# Side-chain swaps in a minibinder against a DjlA domain protein

The target is the co-chaperone DjlA N-terminal domain-containing protein from Bacteroidales.

Target sequence: MTKEELYLKTIFCCIACDGDIATEEVDMVKDLCAKDNIFHDVDSEKYLNSWITEINEQGGMFLQSYLKELNSVDLNETEQLLIVSLAIKAIEADNRIEYAEVKFFKKIRSRLTISDEAILAEHPNKEDFLLPDINITEIPQWDDSTHFSQISIPVQSN

Starting binder sequence: SRLERLIYERGGNAPQFRYMVYLYLEERYGFSEDEEELFSEEFLRSIVDELYEEYLEIKEEFRAR

Backbone model:
């Protein structure tokens, strides 16, 4: 896998990770491919359509395979910064930042060694993306409220 | 959605805050967006309000380093 291919796949995974690709996200990819020198020599349409076929068949395993690929590529600091920048751009493309996208970004971030300071030097307005993942056990457990309305919880497969 | 409105009213489009609210509701209460109506607005608001205070603390700690 080439680094340019990895960059494009990063964008694809970020826009697809919530199970839907919005029109605004498609438009962002088209614009990026037309204007950015990173993708000048990449057959982006071929890769994106191939990955749509693969993710439709593989589901979440496609995203796990991407994360393994990210770990296996030797990236310098500039290349890691580019990964972060492209991921943020993809996540912000439709002006709605979804929970699944932030969750996926944290998995990308955790596989990179670049410092928060290096990211903030390039993206001073994006500190909110760099806040630590929370441990659910660190959130205060308030008393079970006796005033809550009726709650029904779906039965999930064990 | 009611949860989306409550989140936006408190913390706008902040990625971390949105993430914290959904993660907490999923992990602690088994929340699903399809079943949001099974949770009262009063309950959801109390969760959003409390997590916003935690969010502000996380931000202050991050900025202090």
């Amino acid at each position: 896998m080439t680094k340019e291919e990895l960059y494009l796949k990063t964008i694809f995974c970020c826009i697809a990770c919530d199970g839907d690709i919005a029109t605004e996200e498609v438009d962002m990819v088209k614009d990026l491919c037309a204007k950015d020198n990173i993708f000048h020599d990449v057959d982006s349409e071929k890769y994106l359509n191939s990955w749509i076929t693969e993710i439709n068949e593989q589901g979440g395993m496609f995203l796990q395979s991407y994360l393994k690929e990210l770990n296996s590529v030797d990236l310098n600091e500039t290349e890691q910064l580019l990964i972060v920048s492209l991921a943020i751009k993809a996540i912000e493309a439709d002006n709605r930042i979804e929970y699944a996208e932030v969750k996926f970004f944290k998995k990308i971030r955790s596989r990179l060694t670049i410092s928060d300071e290096a990211i903030l030097a390039e993206h001073p307005n994006k500190e909110d993306f760099l806040l630590p993942d929370i441990n659910i056990t660190e959130i205060p457990q308030w008393d079970d409220s006796t005033h809550f309305s009726q709650i029904s919880i779906p039965v999930q497969s064990n | 959605s009611r949860l989306e409105r409550l989140i936006y009213e408190r913390g706008g489009n902040a990625p971390q805050f949105r993430y914290m609210v959904y993660l907490y509701l999923e992990e602690r209460y088994g929340f699903s967006e399809d079943e949001e109506e099974l949770f009262s607005e009063e309950f959801l608001r109390s969760i959003v309000d409390e997590l916003y205070e935690e969010y502000l603390e996380i931000k202050e700690e991050f900025r202090a380093r």

All structures and changes in binding described here are computed predictions, not laboratory measurements.

## Trial 1: Y24V, G30I and Y55H

The Y24V, G30I, Y55H variant is predicted to lose much of its affinity. In the starting binder, Tyr24 rests against target Ile136 and Ile139, while Tyr55 hydrogen-bonds to target Asp128 and touches Leu131. Binder Gly30, in a loop, has no lasting contact.

The variant cannot be placed reliably on the target. Shrinking two interface tyrosines is a plausible cause, but no single swap can be blamed. The starting design remains the current lead.

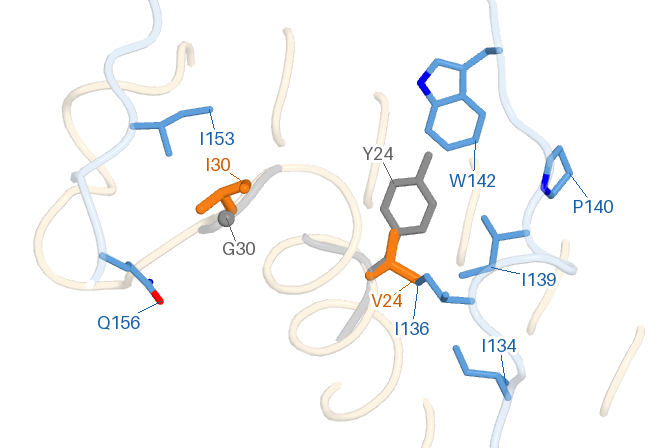
Y24V and G30I are overlaid on the earlier pose, with old side chains gray, new ones orange and target residues, including Ile136 and Ile139, blue. These views use one predicted model apiece and draw its polar contacts as dashes; some don't hold up in repeat predictions, and the text doesn't count them.

## Trial 2: Q16S

Modelled with the target, the Q16S variant appears to be a much stronger binder. Gln16, in the binder's second helix, reaches out to hydrogen-bond with target Lys106 and the backbone of Pro132. Serine gives up both bonds but keeps the contact with target Leu131 and settles against Asp128, adding a bond to its backbone.

A short polar side chain probably fits this spot better, enough to outweigh a few contacts lost elsewhere. Q16S is carried forward in the current lead.

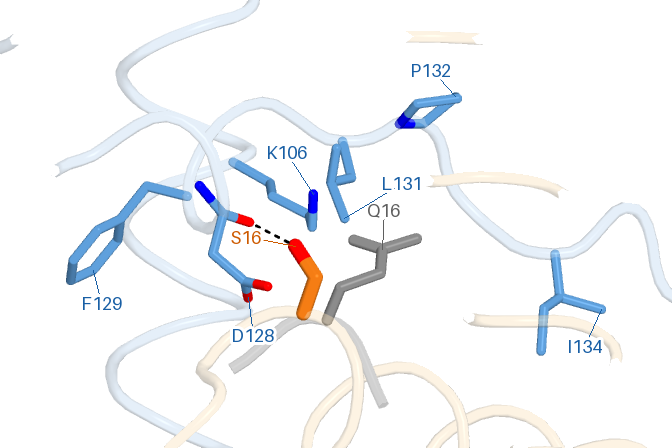
Q16S is shown with target Lys106, Asp128, Leu131 and Pro132.

## Trial 3: P15Y, S16L and Y24W

With P15Y, S16L and Y24W, the binder's predicted grip loosens sharply. In the lead, binder Pro15 nestles against target Ile97, Asp128 and Phe129, next to the binder's Ser16. Binder Tyr24 lies on two target isoleucines and bonds to target Gln141.

All three swaps add bulk to the second helix, and leucine also removes the serine hydroxyl. Crowding may be responsible, though there is no dependable model of this complex to check.

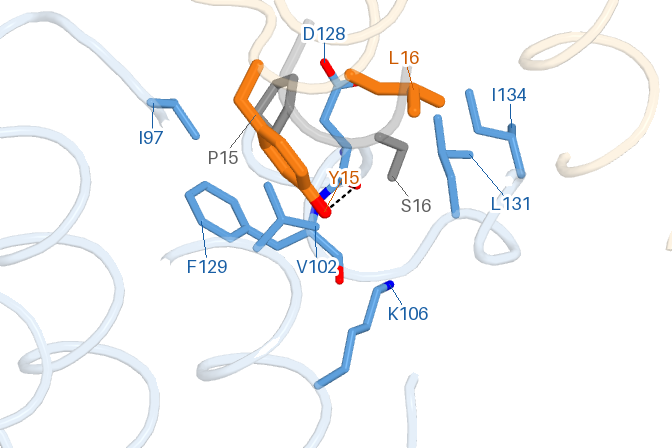
P15Y and S16L appear with target Ile97, Asp128, Phe129 and Leu131.

## Trial 4: F17N

For predicted binding, F17N is strongly detrimental. Binder Phe17, in the second helix, only grazes target Asp128, and asparagine does the same, so the contacts do not explain the result. The ring may support the binder's own fold in a way that a small polar group cannot.

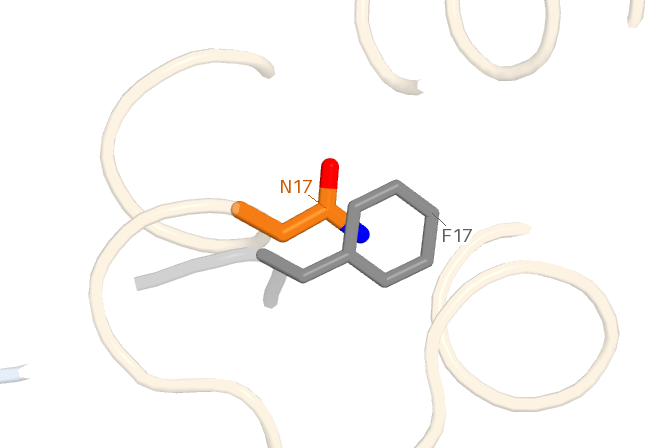
F17N is shown with no target residue near enough to draw.

## Trial 5: F39R

F39R leaves the binder's modelled hold far looser than the current lead's. Phe39 sits in a binder loop without a persistent target partner, and arginine merely brushes target His147 and Ser149. The interface offers no clear explanation. Possibly a charge in place of a hydrophobic ring unsettles the connection between the second and third helices.

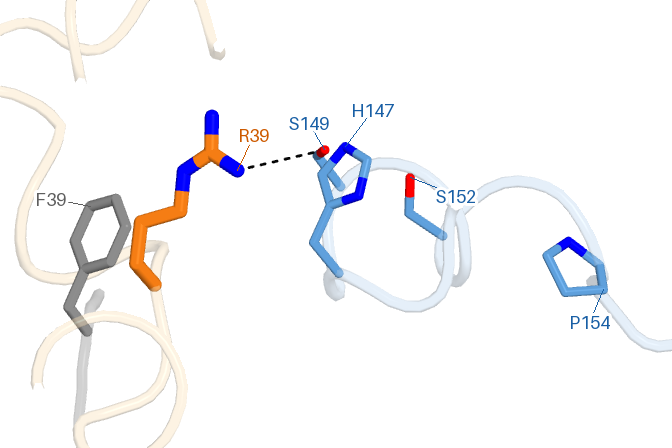
F39R appears with target His147, Ser149, Ser152 and Pro154.

## Trial 6: Y24S

The Y24S variant is expected to lose affinity. Binder Tyr24 covers target Ile136 and Ile139 and hydrogen-bonds to Gln141, whereas serine just skims target Ile134. The bond from binder Arg28 to the backbone of target Ile136 also disappears.

Serine retains a hydroxyl but lacks the ring's reach and nonpolar surface, which this hydrophobic patch seems to need.

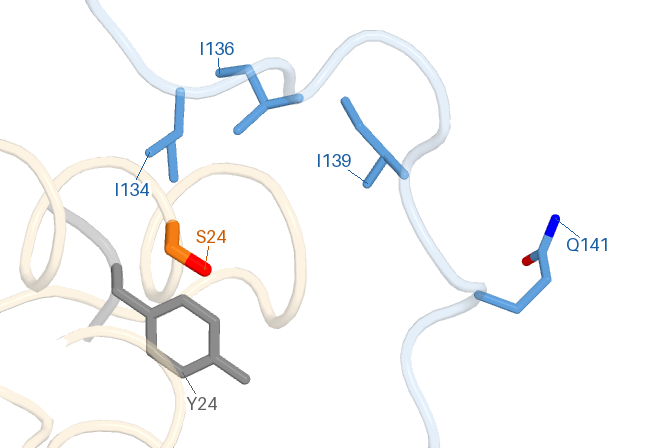
Y24S is shown with target Ile134, Ile136, Ile139 and Gln141.

## Trial 7: Y22I, L23K and Y55W

The Y22I, L23K, Y55W variant is modelled as a far weaker binder. Beforehand, binder Tyr22 leans on target Tyr99, binder Leu23 on target Ile136, and binder Tyr55 bonds to target Asp128.

The swaps remove an aromatic ring, introduce a charge beside a nonpolar partner and replace a bonding hydroxyl with a larger ring system. Any of these could hurt, and the variant's position is too uncertain to tell which.

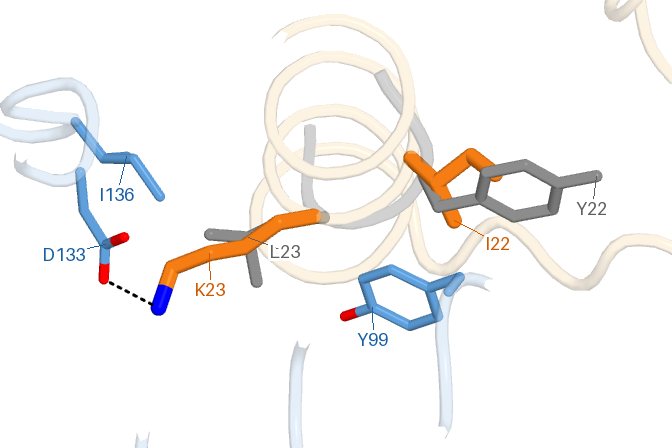
L23K and Y22I appear with target Tyr99, Asp133 and Ile136.

## Trial 8: R18E

The computed grip of the R18E variant loosens greatly. Binder Arg18, in the second helix, hydrogen-bonds to the backbone of target Ile97 and lies along Glu98. Glutamate keeps only a faint contact with Ile97, and binder Arg28 loses its bond to target Ile136.

A carboxylate cannot donate a hydrogen bond as arginine does, and target Glu98 probably repels it.

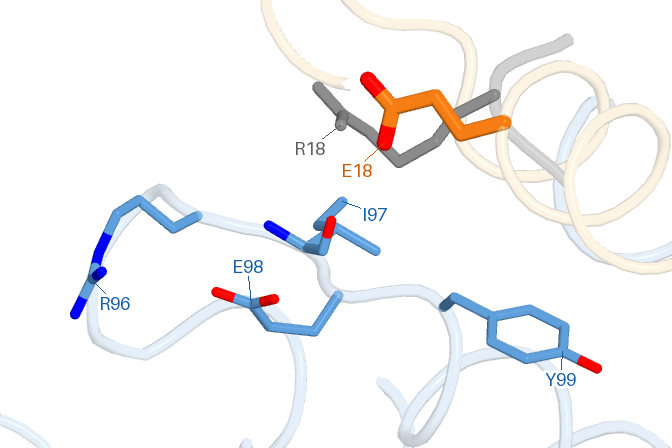
R18E is shown with target Arg96, Ile97, Glu98 and Tyr99.

## Trial 9: P15L, S16N and Y55V

Together, P15L, S16N and Y55V are highly detrimental to predicted binding. Binder Leu15 keeps proline's partners and adds target Val102. However, binder Asn16 loses serine's hydrogen bonds to target Asp128, and Val55, in the binder's third helix, no longer reaches the target.

Two sources of hydrogen bonds to Asp128 vanish at once, which may explain the drop. A new salt bridge to it from binder Lys59 does not appear to compensate.

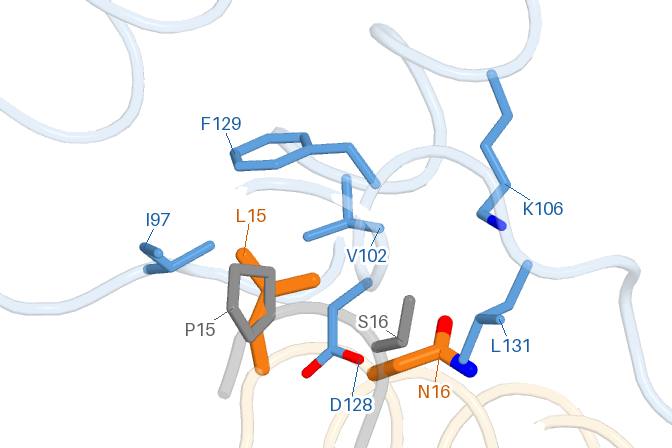
P15L and S16N appear with target Ile97, Val102, Asp128 and Leu131.

## Trial 10: A14S, S16H and L38D

A14S, S16H and L38D leave the predicted hold looser. In the binder's loops, Ser14 gains a hydrogen bond to target Asp128, while Asp38 loses leucine's marginal contact with target Ser152. Binder His16 bonds to target Lys106 and Pro132, much as glutamine does, but lacks serine's bond to the Asp128 backbone.

Extra hydrogen bonds need not improve a design. The result fits a preference for serine at position 16, although that swap is not isolated here.

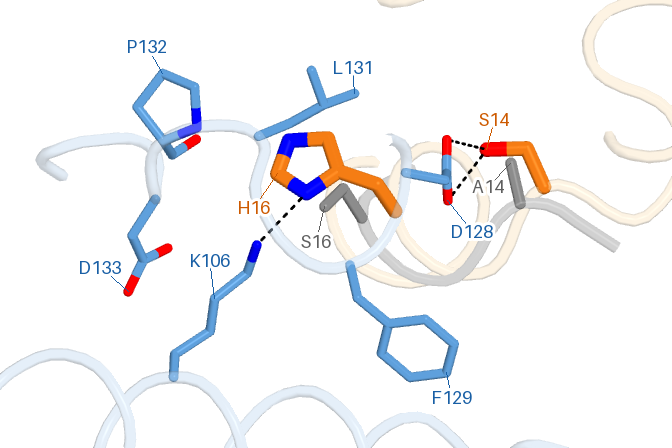
S16H and A14S are shown with target Lys106, Asp128 and Pro132.

## Trial 11: R18N, L38V and E42H

The R18N, L38V, E42H variant is predicted to keep roughly the affinity of the current lead. Binder Asn18 exchanges arginine's contacts for a hydrogen bond to the backbone of target Tyr99, and binder Pro15 picks up target Val102. Binder Val38 and His42 have no stable target partners.

Position 18 therefore seems not to require a positive charge. These swaps are not carried forward.

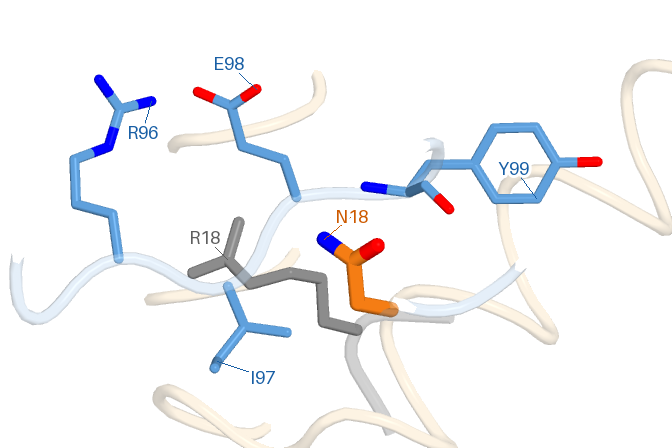
R18N appears with target Ile97, Glu98 and Tyr99.

## Trial 12: R28D

Modelled in the complex, the R28D variant seems a weaker binder. Arg28, late in the binder's second helix, hydrogen-bonds to the backbones of target Ile136 and Ile139 and rests against Ile136 and Gln141. Aspartate scarcely reaches Ile136. It is probably too short and too polar to cover this surface, and it cannot donate those bonds.

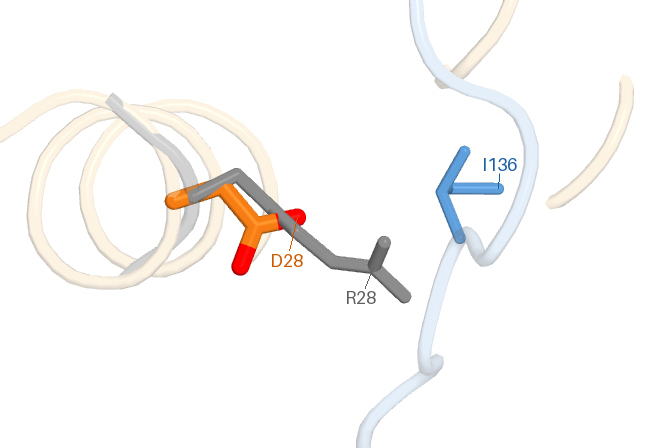
R28D is shown near target Ile136, with the old binder overlaid on the new pose.

## Trial 13: R18I, S46F and K59R

With R18I, S46F and K59R, the predicted grip tightens greatly. Binder Ile18 trades arginine's hydrogen bond for nonpolar contact with target Ile97 and Tyr99. In the third helix, binder Phe46 reaches target Trp142 and Phe148, where serine has no regular partner. Binder Arg59 lies against target Leu131, as lysine does.

Elsewhere, binder Asn13 and Ser16 gain bonds to the target backbone, and binder Pro15 meets target Val102. Burying more hydrophobic surface is a reasonable explanation, but the credit belongs to the set. All three swaps join Q16S in the current lead.

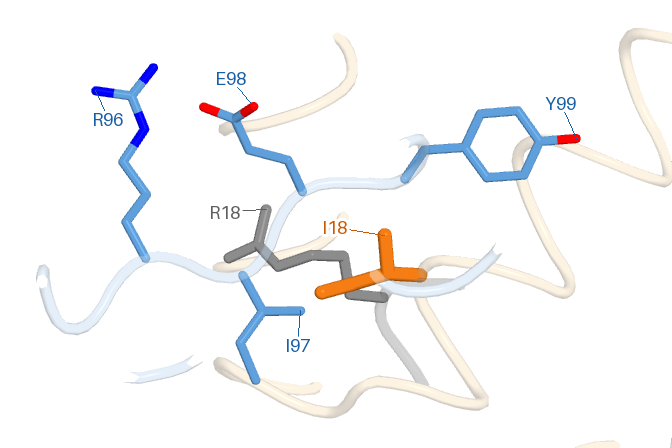
R18I appears with target Arg96, Ile97, Glu98 and Tyr99.

## Trial 14: E4S, L23Y and R28I

For predicted binding, E4S, L23Y and R28I together are about neutral. Ser4, in the binder's first helix, gives up a salt bridge to target Arg96, while binder Tyr23 preserves leucine's contact with target Ile136. Binder Ile28 loses arginine's hydrogen bonds but still touches target Gln141.

Set beside R28D, this suggests that nonpolar bulk can stand in for arginine at position 28. The lead is unchanged.

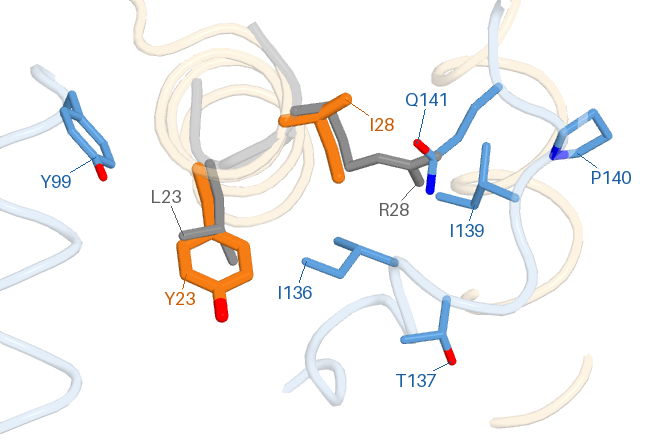
R28I and L23Y are shown with target Tyr99, Ile136 and Gln141.

## Trial 15: R28I, F31Y and L51I

R28I, F31Y and L51I leave the computed hold about as it was. Binder Ile28 sits against target Ile136 and Gln141 without arginine's bonds, and binder Ile51 takes over leucine's contact with target Ile139. Neither ring at binder loop position 31 engages the target.

Contact with target Trp142 shifts from binder Tyr24 and Ile47 to binder Phe43, suggesting an adaptable hydrophobic surface. None of the swaps is kept.

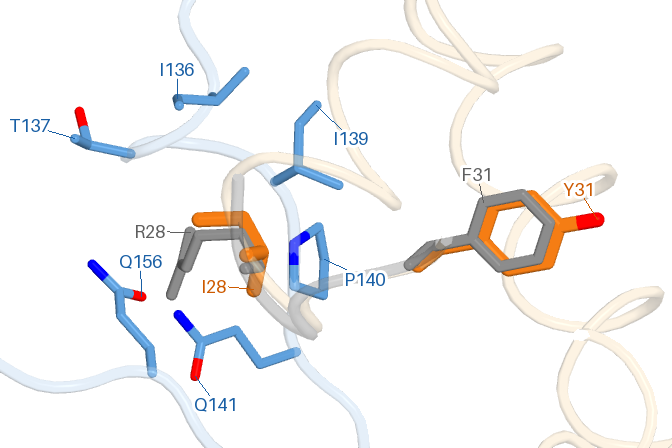
R28I and F31Y appear with target Ile136, Ile139, Gln141 and Gln156.

## Trial 16: L38Y

The L38Y variant is expected to retain about the lead's affinity. Binder Leu38 makes only glancing contact with target Val155, and tyrosine finds no steady partner. This loop position seems to contribute little directly to the interface, and leucine stays.

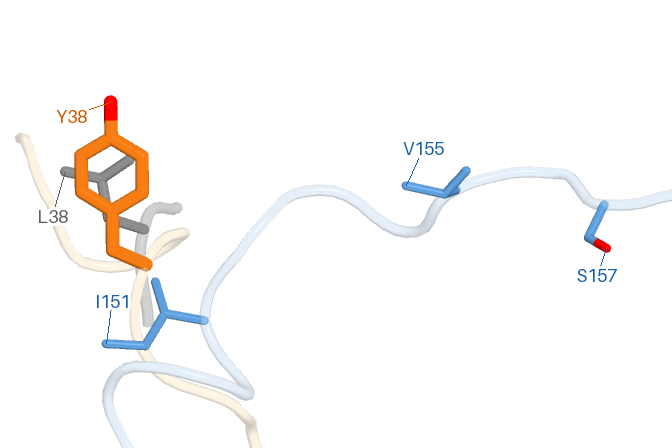
L38Y is shown with target Ile151, Val155 and Ser157.

## Trial 17: E26I, F46I and I47V

In the modelled complex, the E26I, F46I, I47V variant seems to bind much like the current lead. Binder Ile26 stays against target Tyr99 without glutamate's hydrogen bond, and binder Val47 still meets target Trp142. Binder Ile46 loses phenylalanine's contacts with target Trp142 and Phe148.

The ring at position 46 is apparently dispensable in this combination, which cautions against crediting it alone for trial 13. The lead stands.

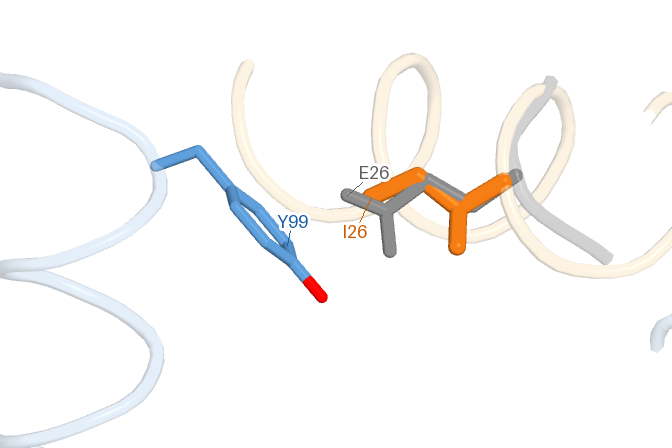
E26I appears with target Tyr99.

## Trial 18: E4D, S40D and F46Y

With E4D, S40D and F46Y, the predicted grip neither tightens nor loosens appreciably. The shorter binder Asp4 drops the salt bridge to target Arg96, and Asp40, in a binder loop, lightly brushes target Ser149. Binder Tyr46 keeps target Trp142 but loses Phe148.

As in trial 14, the salt bridge appears to matter little. These swaps are not adopted.

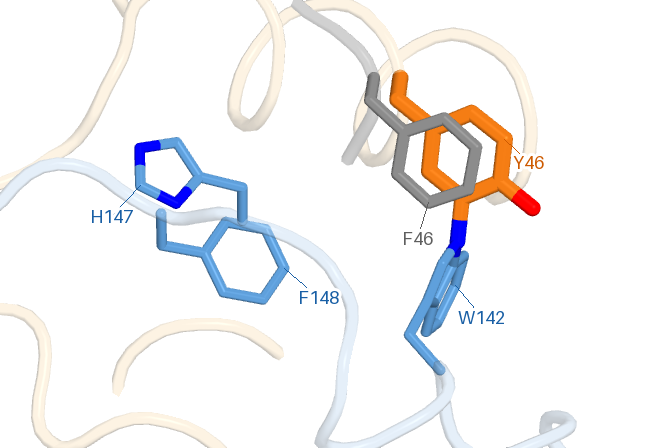
F46Y is shown with target Trp142, His147 and Phe148.

## The design with Q16S, R18I, S46F and K59R

The best design overall comes from trial 13 and is predicted to bind far more strongly than the starting binder.

Final binder sequence: SRLERLIYERGGNAPSFIYMVYLYLEERYGFSEDEEELFSEEFLRFIVDELYEEYLEIREEFRAR

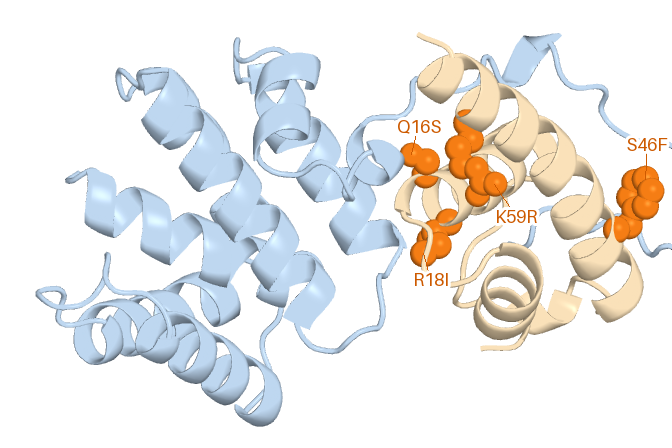
The whole final complex shows the target in pale blue and the binder in pale orange, with the Q16S, R18I, S46F and K59R side chains as orange spheres.

## What this target wants from a binder

The predictions favor an interface carried by the binder's second and third helices. The clearest preferences are a small serine at position 16, bonding to target Asp128, and tyrosine at 24, covering the hydrophobic patch around target Ile139. Binder Pro15 and Tyr55 also meet Asp128 and look worth keeping, though they change only alongside other residues. Binder Tyr19 and Phe62 make broad contacts but are untested.

At binder position 18, the best design sets isoleucine against target Ile97 and Tyr99, while arginine and asparagine also form contacts there. Position 28 accepts arginine or, in the combinations tried, isoleucine. Hydrophobic side chains at 46, 47 and 51 face target Trp142 and Ile139, with some freedom of shape.

The predictions disfavor acidic side chains at binder positions 18 and 28, a small residue at 24, and combinations that add bulk at 15 and 16. They also argue against polar replacements for binder Phe17 and Phe39, which seem to matter despite having almost no contact with the target.